User: The target is an alpha/beta hydrolase from Exiguobacterium, possibly one domain of it: MLDQFSFTLPTEVIRGRKRIVRVYRPDFVSADERIPVLYMHDGQNVFDGKTATIGEGWSIDRHIEDLKLPLMVVAIASAPDWLDRYDEYSFYEDEMLYRRIGPELAKTRPTLGGRGRAYADWLMKELKPWIDERYATDPDDVGVMGSSMGGVISLYMMTAYPSIRRVGSLSTAA

The starting binder is a nanobody: QVQLQESGGGLVQPGGSLRLSCAASGTIENTEMMGWYRQAPGKERELVASIFISGTTGYAESVEGRFTISRDNVKNTLYLQMNSLKPEDTAMYYCRDRDTESWGQGTQVTVSS

A model of the two together, with the target as the first chain:
Amino acid sequence: MLDQFSFTLPTEVIRGRKRIVRVYRPDFVSADERIPVLYMHDGQNVFDGKTATIGEGWSIDRHIEDLKLPLMVVAIASAPDWLDRYDEYSFYEDEMLYRRIGPELAKTRPTLGGRGRAYADWLMKELKPWIDERYATDPDDVGVMGSSMGGVISLYMMTAYPSIRRVGSLSTAA
Amino acid sequence: QVQLQESGGGLVQPGGSLRLSCAASGTIENTEMMGWYRQAPGKERELVASIFISGTTGYAESVEGRFTISRDNVKNTLYLQMNSLKPEDTAMYYCRDRDTESWGQGTQVTVSS
């Protein structure tokens, strides 16, 4: 079963953008059985390729069905702008990263990174409790996962939020 | 303990509009989340719209673009503006304050030709 929701966040939290959140719960698990939740960044890539920015997507729902994993997935679409995505997936501003993405761009953009705490706080303080209320979940068995910078924010979130017990990082080829 | 009272339901034709109100007996300004739920006959109660202390709003796909949640912290009242109503929106509508786990009594919305 795949549900979809839209959230509109205030500008001071995440640049005032609508975020599509898709929730997959396997049909082979009863609706009242409490199961772990995996929160995945870059939610547009998690399931099928119609929403993916990197080809056909990761088909995580298909893998869960094939392996019979009693696991929910909450897929959170990224910011559509790549630099806003970078800011939201980084806990800290990084001057060395300025130099890697281009010195001319750094002159026109006052900061890079450093919005990851606001994004993670929204996820953990608002989205997660909302999910835990709507679905039968184990609120203490939480994973986070992402690719590239989504993996980076996932590692930082594990260090900042004790309820996160599991972390995954997917490398993007290149 | 905050008490909640819904109002504004009724009978409306498809394509019509209604505004639901949820009056709270106390302050709602610091409530982490409030929401509107609905329950159609023979179905489970479902969350259709939420508003958070941060100002974040969230909607189920089935109502997105048609329903608008808002609150007035001076009047301690939660609203649901429902536009472009469809027969499948027929349900008992409830408001909820998650922090106190309070429910209202419900208000019936019937969309019928």
């Amino acid at each position: 079963m795949l549900d979809q929701f839209s959230f509109t966040l205030p500008t001071e939290v995440i640049r005032g953008r609508k975020r599509i959140v898709r929730v997959y719960r396997p049909d082979f698990v009863s609706a009242d059985e409490r199961i772990p939740v995996l929160y995945m960044h870059d939610g547009q890539n998690v399931f099928d390729g119609k929403t993916a920015t990197i080809g056909e997507g990761w088909s995580i729902d298909r893998h869960i069905e094939d392996l019979k994993l009693p696991l929910m997935v909450v897929a959170i679409a990224s910011a559509p702008d790549w630099l806003d995505r970078y800011d939201e997936y980084s806990f800290y501003e990084d001057e060395m990263l300025y130099r890697r993405i281009g010195p001319e761009l750094a002159k026109t953009r006052p900061t890079l990174g450093g919005r990851g705490r606001a994004y993670a706080d929204w996820l953990m303080k608002e989205l997660k409790p909302w999910i835990d209320e709507r679905y039968a979940t184990d609120p203490d068995d939480v994973g986070v996962m992402g690719s590239s910078m989504g993996g980076v924010i996932s590692l930082y979130m594990m260090t900042a939020y004790p309820s996160i017990r599991r972390v995954g990082s997917l490398s993007t080829a290149a | 303990q905050v008490q909640l009272q819904e109002s504004g339901g009724g009978l409306v034709q498809p394509g019509g509009s209604l505004r639901l109100s949820c009056a709270a007996s106390g302050t709602i300004e610091n409530t982490e989340m409030m929401g509107w739920y609905r329950q159609a006959p023979g179905k489970e109660r479902e969350l259709v719209a939420s508003i958070f202390i941060s100002g974040t709003t969230g909607y189920a796909e089935s109502v997105e673009g048609r329903f608008t949640i808002s609150r007035d912290n001076v009047k301690n009242t939660l609203y649901l503006q429902m536009n472009s109503l469809k027969p499948e929106d027929t349900a008992m509508y409830y408001c909820r304050d998650r922090d106190t786990e309070s429910w209202g009594q419900g208000t019936q919305v019937t969309v019928s030709s």

Where do they meet?

Advisor: The target offers a strand running from Q4 to T8, the loop residues L9 and P10, nearby K18, and a helical surface carrying W122, E126, W130, E133 and R134. Numbering runs sequentially along each chain, without an antibody scheme. All structures and binding effects here are model predictions, and none is an experimental finding.

The binder's T57, Y59 and E61 pair backbone to backbone with the target's T8, S6 and Q4. In CDR2, binder F52 lies against target F7, E126 and W130, while S54 and T56 hydrogen-bond to E126. The binder's E46 and R96 form salt bridges with target R134 and E133, respectively.

User: What consequence does M33E+G58E have for binding?

Advisor: Predicted binding becomes much weaker. In the starting binder, CDR1 residue M33 rests on target W130, and CDR2 residue G58 grazes target S6 and F7. With the glutamates, no reliable pose emerges. A charged side chain may be hard to fit where glycine sits so near the strand, but this step cannot separate the mutations. The starting design remains the current lead.

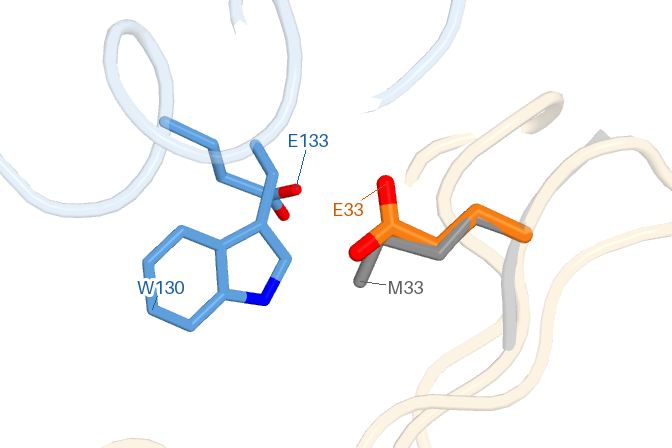
M33E laid onto the earlier pose near target W130 and E133, with the old side chain gray, the new one orange and target residues blue. The close-ups each come from a single predicted structure, whose polar contacts are dashed; a bond that most other predictions lack is treated as absent in the text.

User: Is it true that T31I+T57L would leave binding unaffected?

Advisor: No, binding is predicted to rise, and both mutations enter the current lead. Position 31 in CDR1 has no persistent target contact before or after, and position 57 in CDR2 keeps its backbone hydrogen bond to target T8. Elsewhere, binder Y37 settles against target E133, while binder M33 loses its packing on W130 and F52 its packing on F7. These contacts don't explain the gain, and neither mutation can claim it alone.

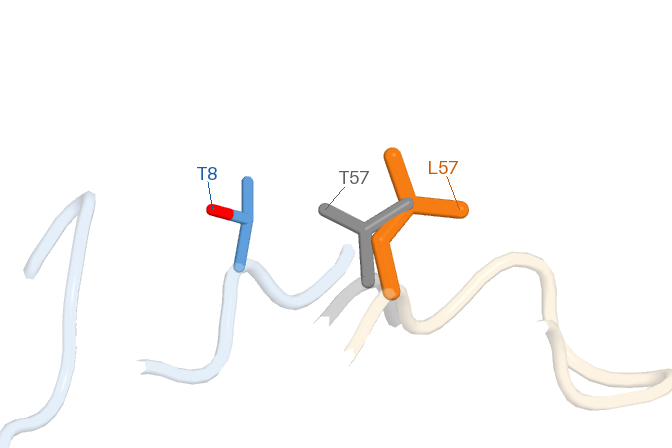
T57L beside target T8.

User: Good or bad for binding: T56W?

Advisor: Very bad, by prediction. The binder's T56 touches target L9 and hydrogen-bonds to E126, whereas the tryptophan variant has no dependable pose. Threonine supplies a methyl group and a hydroxyl in little space, and a large indole probably cannot do the same job between strand and helix.

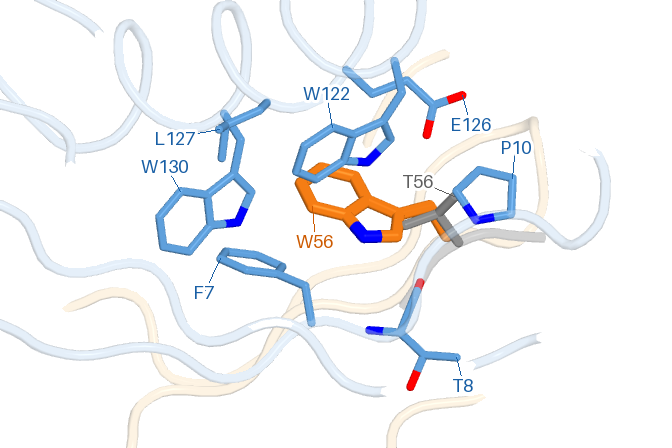
T56W among target F7, P10, W122, E126 and W130.

User: What does L57H do to binding?

Advisor: Computed binding becomes far weaker. Binder L57 pairs with target T8 through its backbone, and with histidine the complex can no longer be placed with confidence. Histidine has the same backbone groups, so the side chain presumably matters indirectly, perhaps because a rigid ring sits poorly beside the paired strands.

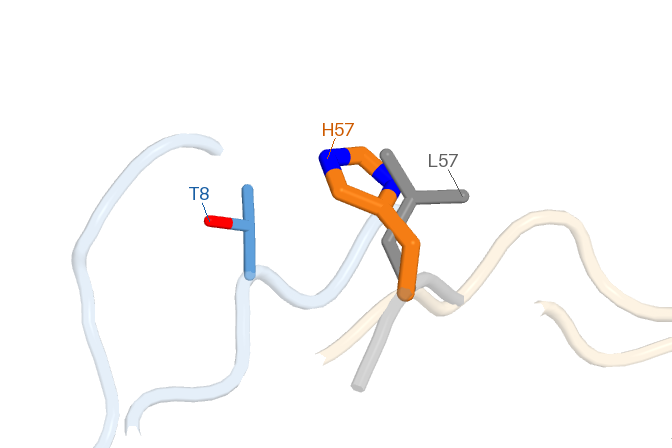
L57H next to target T8.

User: Would F52N+R96N leave binding unaffected?

Advisor: No, predicted binding drops sharply. In the current lead, binder F52 lies against target E126 and W130, and R96 in CDR3 forms a salt bridge with E133. The variant yields no trustworthy pose. Asparagine offers neither a broad nonpolar face nor a positive charge, so either loss could be responsible.

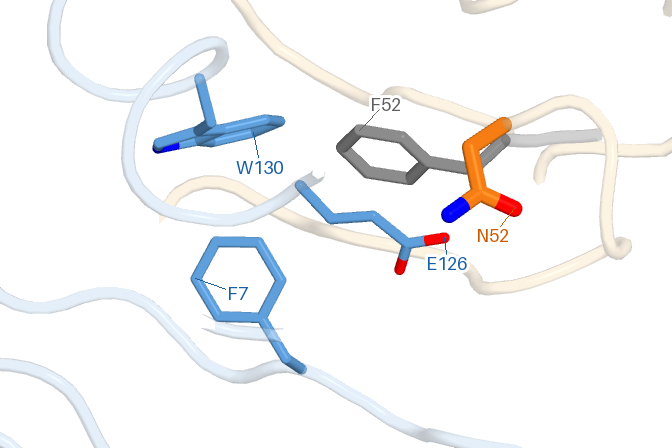
F52N laid onto the earlier pose, with target F7, E126 and W130.

User: Is R98N good or bad for binding?

Advisor: Very bad in the model. The binder's R98, also in CDR3, leans on target E133, and no convincing pose survives its replacement. Arginine's reach and positive charge suit that acidic side chain, while asparagine is probably too short and is uncharged.

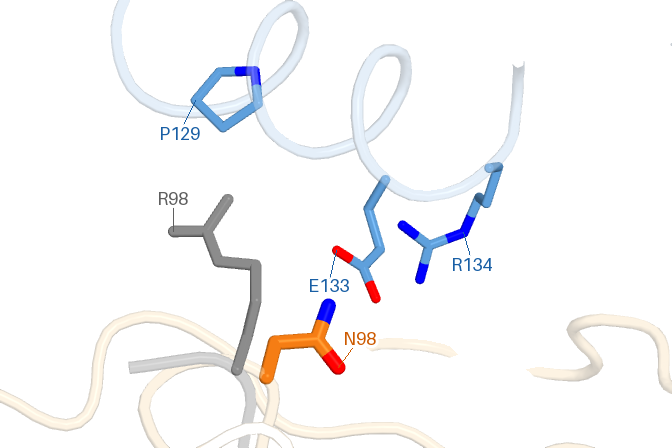
R98N near target P129, E133 and R134.

User: What consequence does S54G have?

Advisor: Binding is expected to become much weaker. Binder S54 hydrogen-bonds to target E126, and the glycine variant has no settled pose. Glycine removes the hydroxyl and makes the backbone more flexible, so it may cost CDR2 both an anchor and some of its shape.

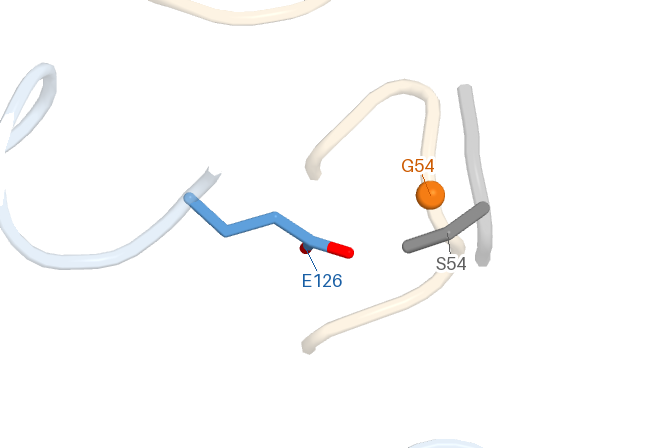
S54G beside target E126.

User: Is it true that G58A would leave binding unaffected?

Advisor: No, modelled binding rises, and A58 joins the current lead. Binder G58 only brushes target S6, F7 and W130, whereas alanine packs against F7 and W130. Its methyl group seems to fill a small gap between the aromatic rings.

The surroundings adjust too. Binder M33 regains target W130, L47 meets F5, and Y37 leaves E133 to hydrogen-bond with R134. The salt bridge from binder E46 to R134 disappears, so the design can improve without it.

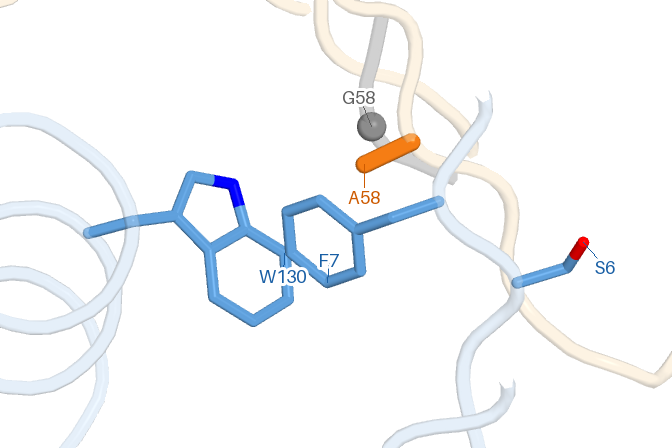
G58A with target S6, F7 and W130.

User: Good or bad for binding: S54I?

Advisor: Bad, according to the prediction. Isoleucine at binder position 54 still touches target E126, but it cannot make serine's hydrogen bond. A nonpolar group is a poor partner for a carboxylate. Together with the glycine result, this suggests that the hydroxyl itself matters.

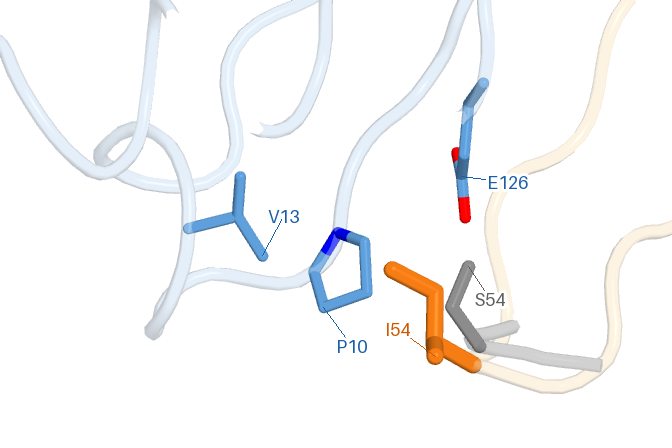
S54I near target P10, V13 and E126.

User: How does M33L affect binding?

Advisor: Predicted binding becomes stronger, and L33 is carried into the current lead. Both methionine and leucine rest on target W130, and the only other change is a lost hydrogen bond from binder S50 to target R134. Leucine is less flexible and may fit the indole more neatly, but the contacts don't show a cause.

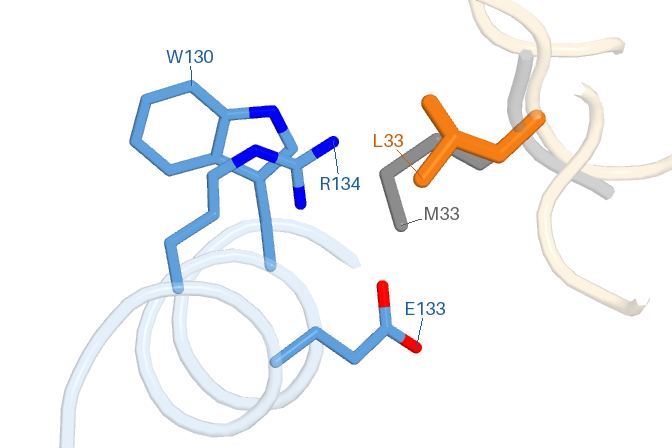
M33L with target W130, E133 and R134.

User: Would binding be unaffected by F52W+S54E?

Advisor: No, it is predicted to fall steeply. The current lead has binder F52 against target F7, E126 and W130, with S54 hydrogen-bonded to E126. The variant finds no reliable pose. Tryptophan may crowd the aromatic patch, and glutamate would put a negative charge beside E126, though their separate effects are unknown.

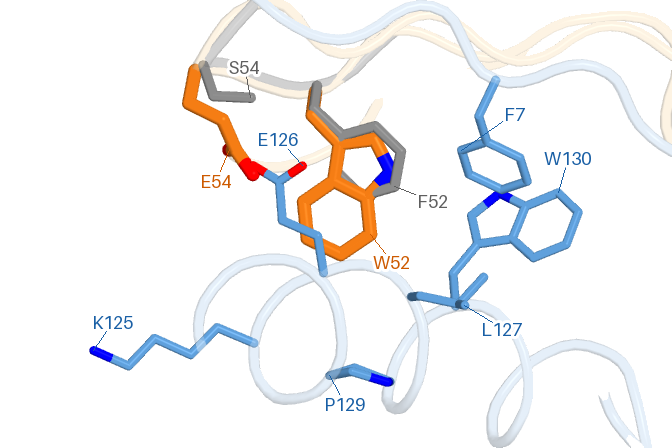
F52W+S54E laid onto the earlier pose, with target F7, E126, P129 and W130.

User: Is S50W+T56R good or bad?

Advisor: Very bad for computed binding. In CDR2, binder S50 hydrogen-bonds to target W130, while T56 touches L9 and hydrogen-bonds to E126. After the swap, the pose is too uncertain to read. Arginine might seem a natural partner for E126, but both replacements are much bulkier, so crowding at either position is plausible.

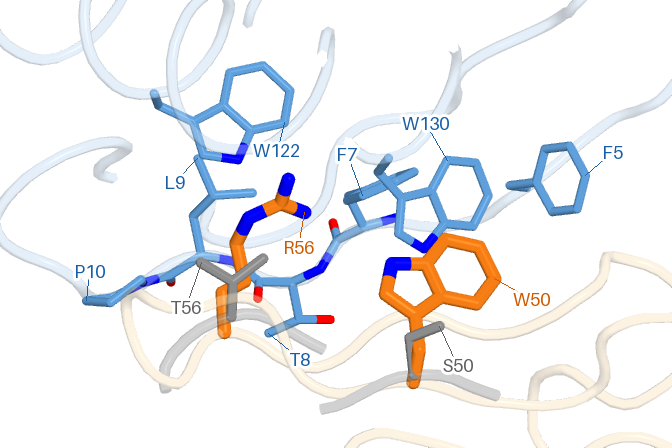
S50W+T56R laid onto the earlier pose, with target F7, L9, W122 and W130.

User: What consequence does L57F have for binding?

Advisor: Predicted binding becomes far weaker. Binder position 57 keeps its backbone bond to target T8, and the new ring also packs against that residue. However, the binder's neighboring A58 loses contact with target W130. The ring may shift CDR2 at the expense of more valuable packing, and the histidine result also fits a dislike of rings here.

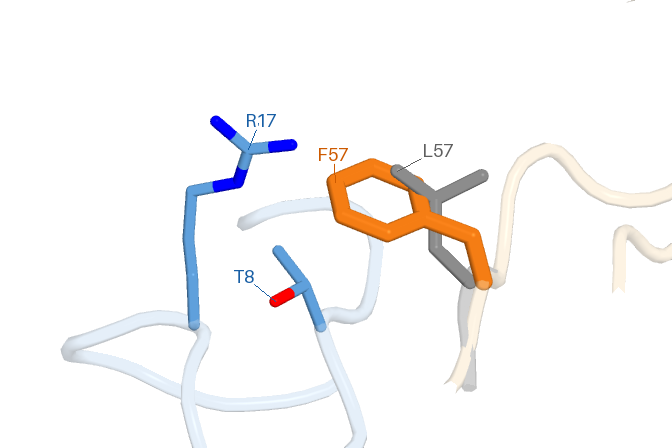
L57F near target T8 and R17.

User: Is it true that F52Y would leave binding unaffected?

Advisor: No, binding is expected to drop. Tyrosine at binder position 52 stays against target E126 and W130 and adds a hydrogen bond to the E126 backbone, but it loses phenylalanine's contact with F7. Accommodating the hydroxyl probably moves the ring, and the new bond apparently fails to compensate.

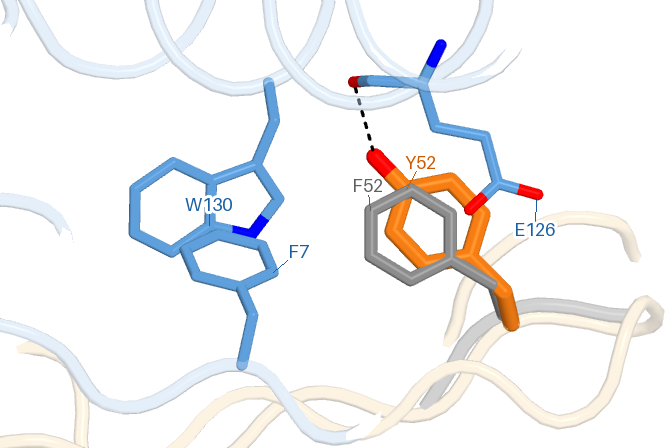
F52Y among target F7, E126 and W130.

User: Good or bad for binding: L57Q?

Advisor: Neither, as predicted binding is about the same, and the current lead keeps L57. Glutamine preserves the binder's backbone bond to target T8. This position therefore seems not to need a hydrophobic side chain, accepting a flexible polar one more readily than either ring.

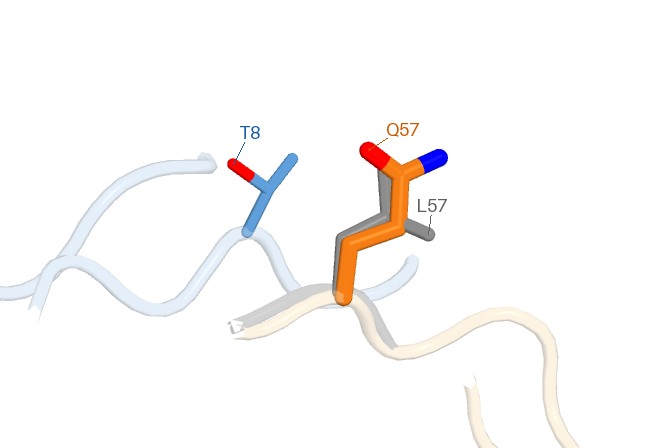
L57Q alongside target T8.

User: What happens to binding with F52L+T56M?

Advisor: It becomes much weaker in the model. Binder L52 keeps target W130 but loses F7 and E126. Binder M56 spreads across target F7, L9, W122 and E126, yet gives up threonine's hydrogen bond to E126. Wider nonpolar contact at position 56 seems not to make up for the missing ring and hydroxyl, although the blame cannot be divided.

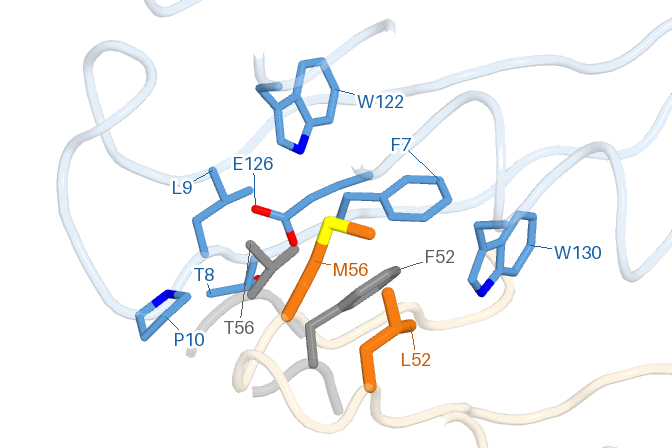
F52L+T56M with target F7, L9, W122, E126 and W130.

User: Would L33E leave binding unaffected?

Advisor: Yes, predicted binding is essentially unaffected, and L33 stays. Binder E33 still rests on target W130 and adds a salt bridge to R134, and binder S50 recovers its hydrogen bond to R134. Meanwhile, binder E32 comes close to the like-charged target E126, which may offset those gains. Tolerance of glutamate here points to G58E as the likelier problem in the first step, though that was a different background.

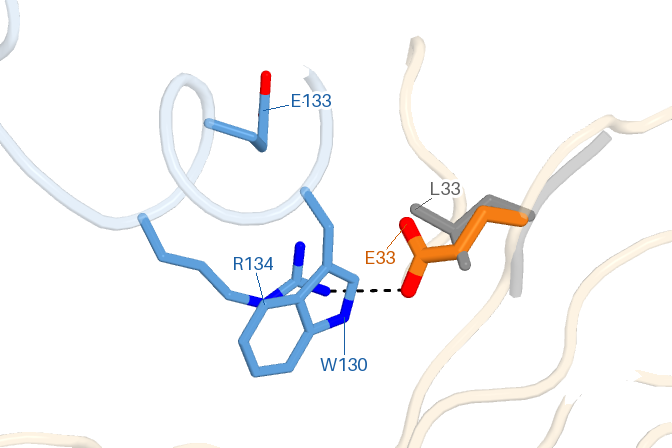
L33E near target W130, E133 and R134.

User: Which design is best overall?

Advisor: The one carrying T31I+M33L+T57L+G58A, which has a confidently modelled interface and is predicted to bind far better than the start. Its sequence is: QVQLQESGGGLVQPGGSLRLSCAASGTIENIELMGWYRQAPGKERELVASIFISGTLAYAESVEGRFTISRDNVKNTLYLQMNSLKPEDTAMYYCRDRDTESWGQGTQVTVSS

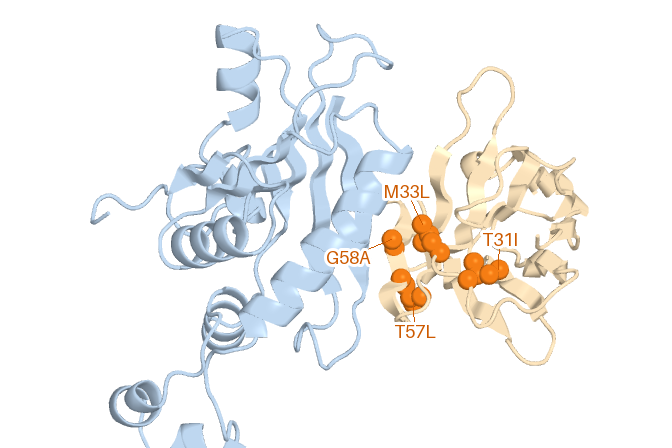
The whole final complex, with the target pale blue, the binder pale orange and the side chains that differ from the start as orange spheres.

User: What does this target want from a binder?

Advisor: The predictions favor backbone pairing along the target's Q4, S6 and T8, through binder positions 61, 59 and 57, combined with close packing on target F7 and W130. That packing suits phenylalanine at binder position 52 and alanine at 58. Leucine or glutamate works at 33, and leucine or glutamine at 57.

They also favor small hydroxyl side chains at binder positions 54 and 56 for target E126, and arginine at 98, which forms a salt bridge with E133 in the final model. Further support appears to come from binder S50 bonding to target W130, Y37 bonding to R134, L47 lying against F5, W130 and R134, and E64 pairing with K18.

The changes to avoid are rings at 57, bulk at 56, loss of the hydroxyl at 54, a short neutral residue at 98, and even the modest enlargement of F52 to tyrosine. An added contact is no guarantee of better predicted binding, especially if it displaces packing on the target's F7 or W130.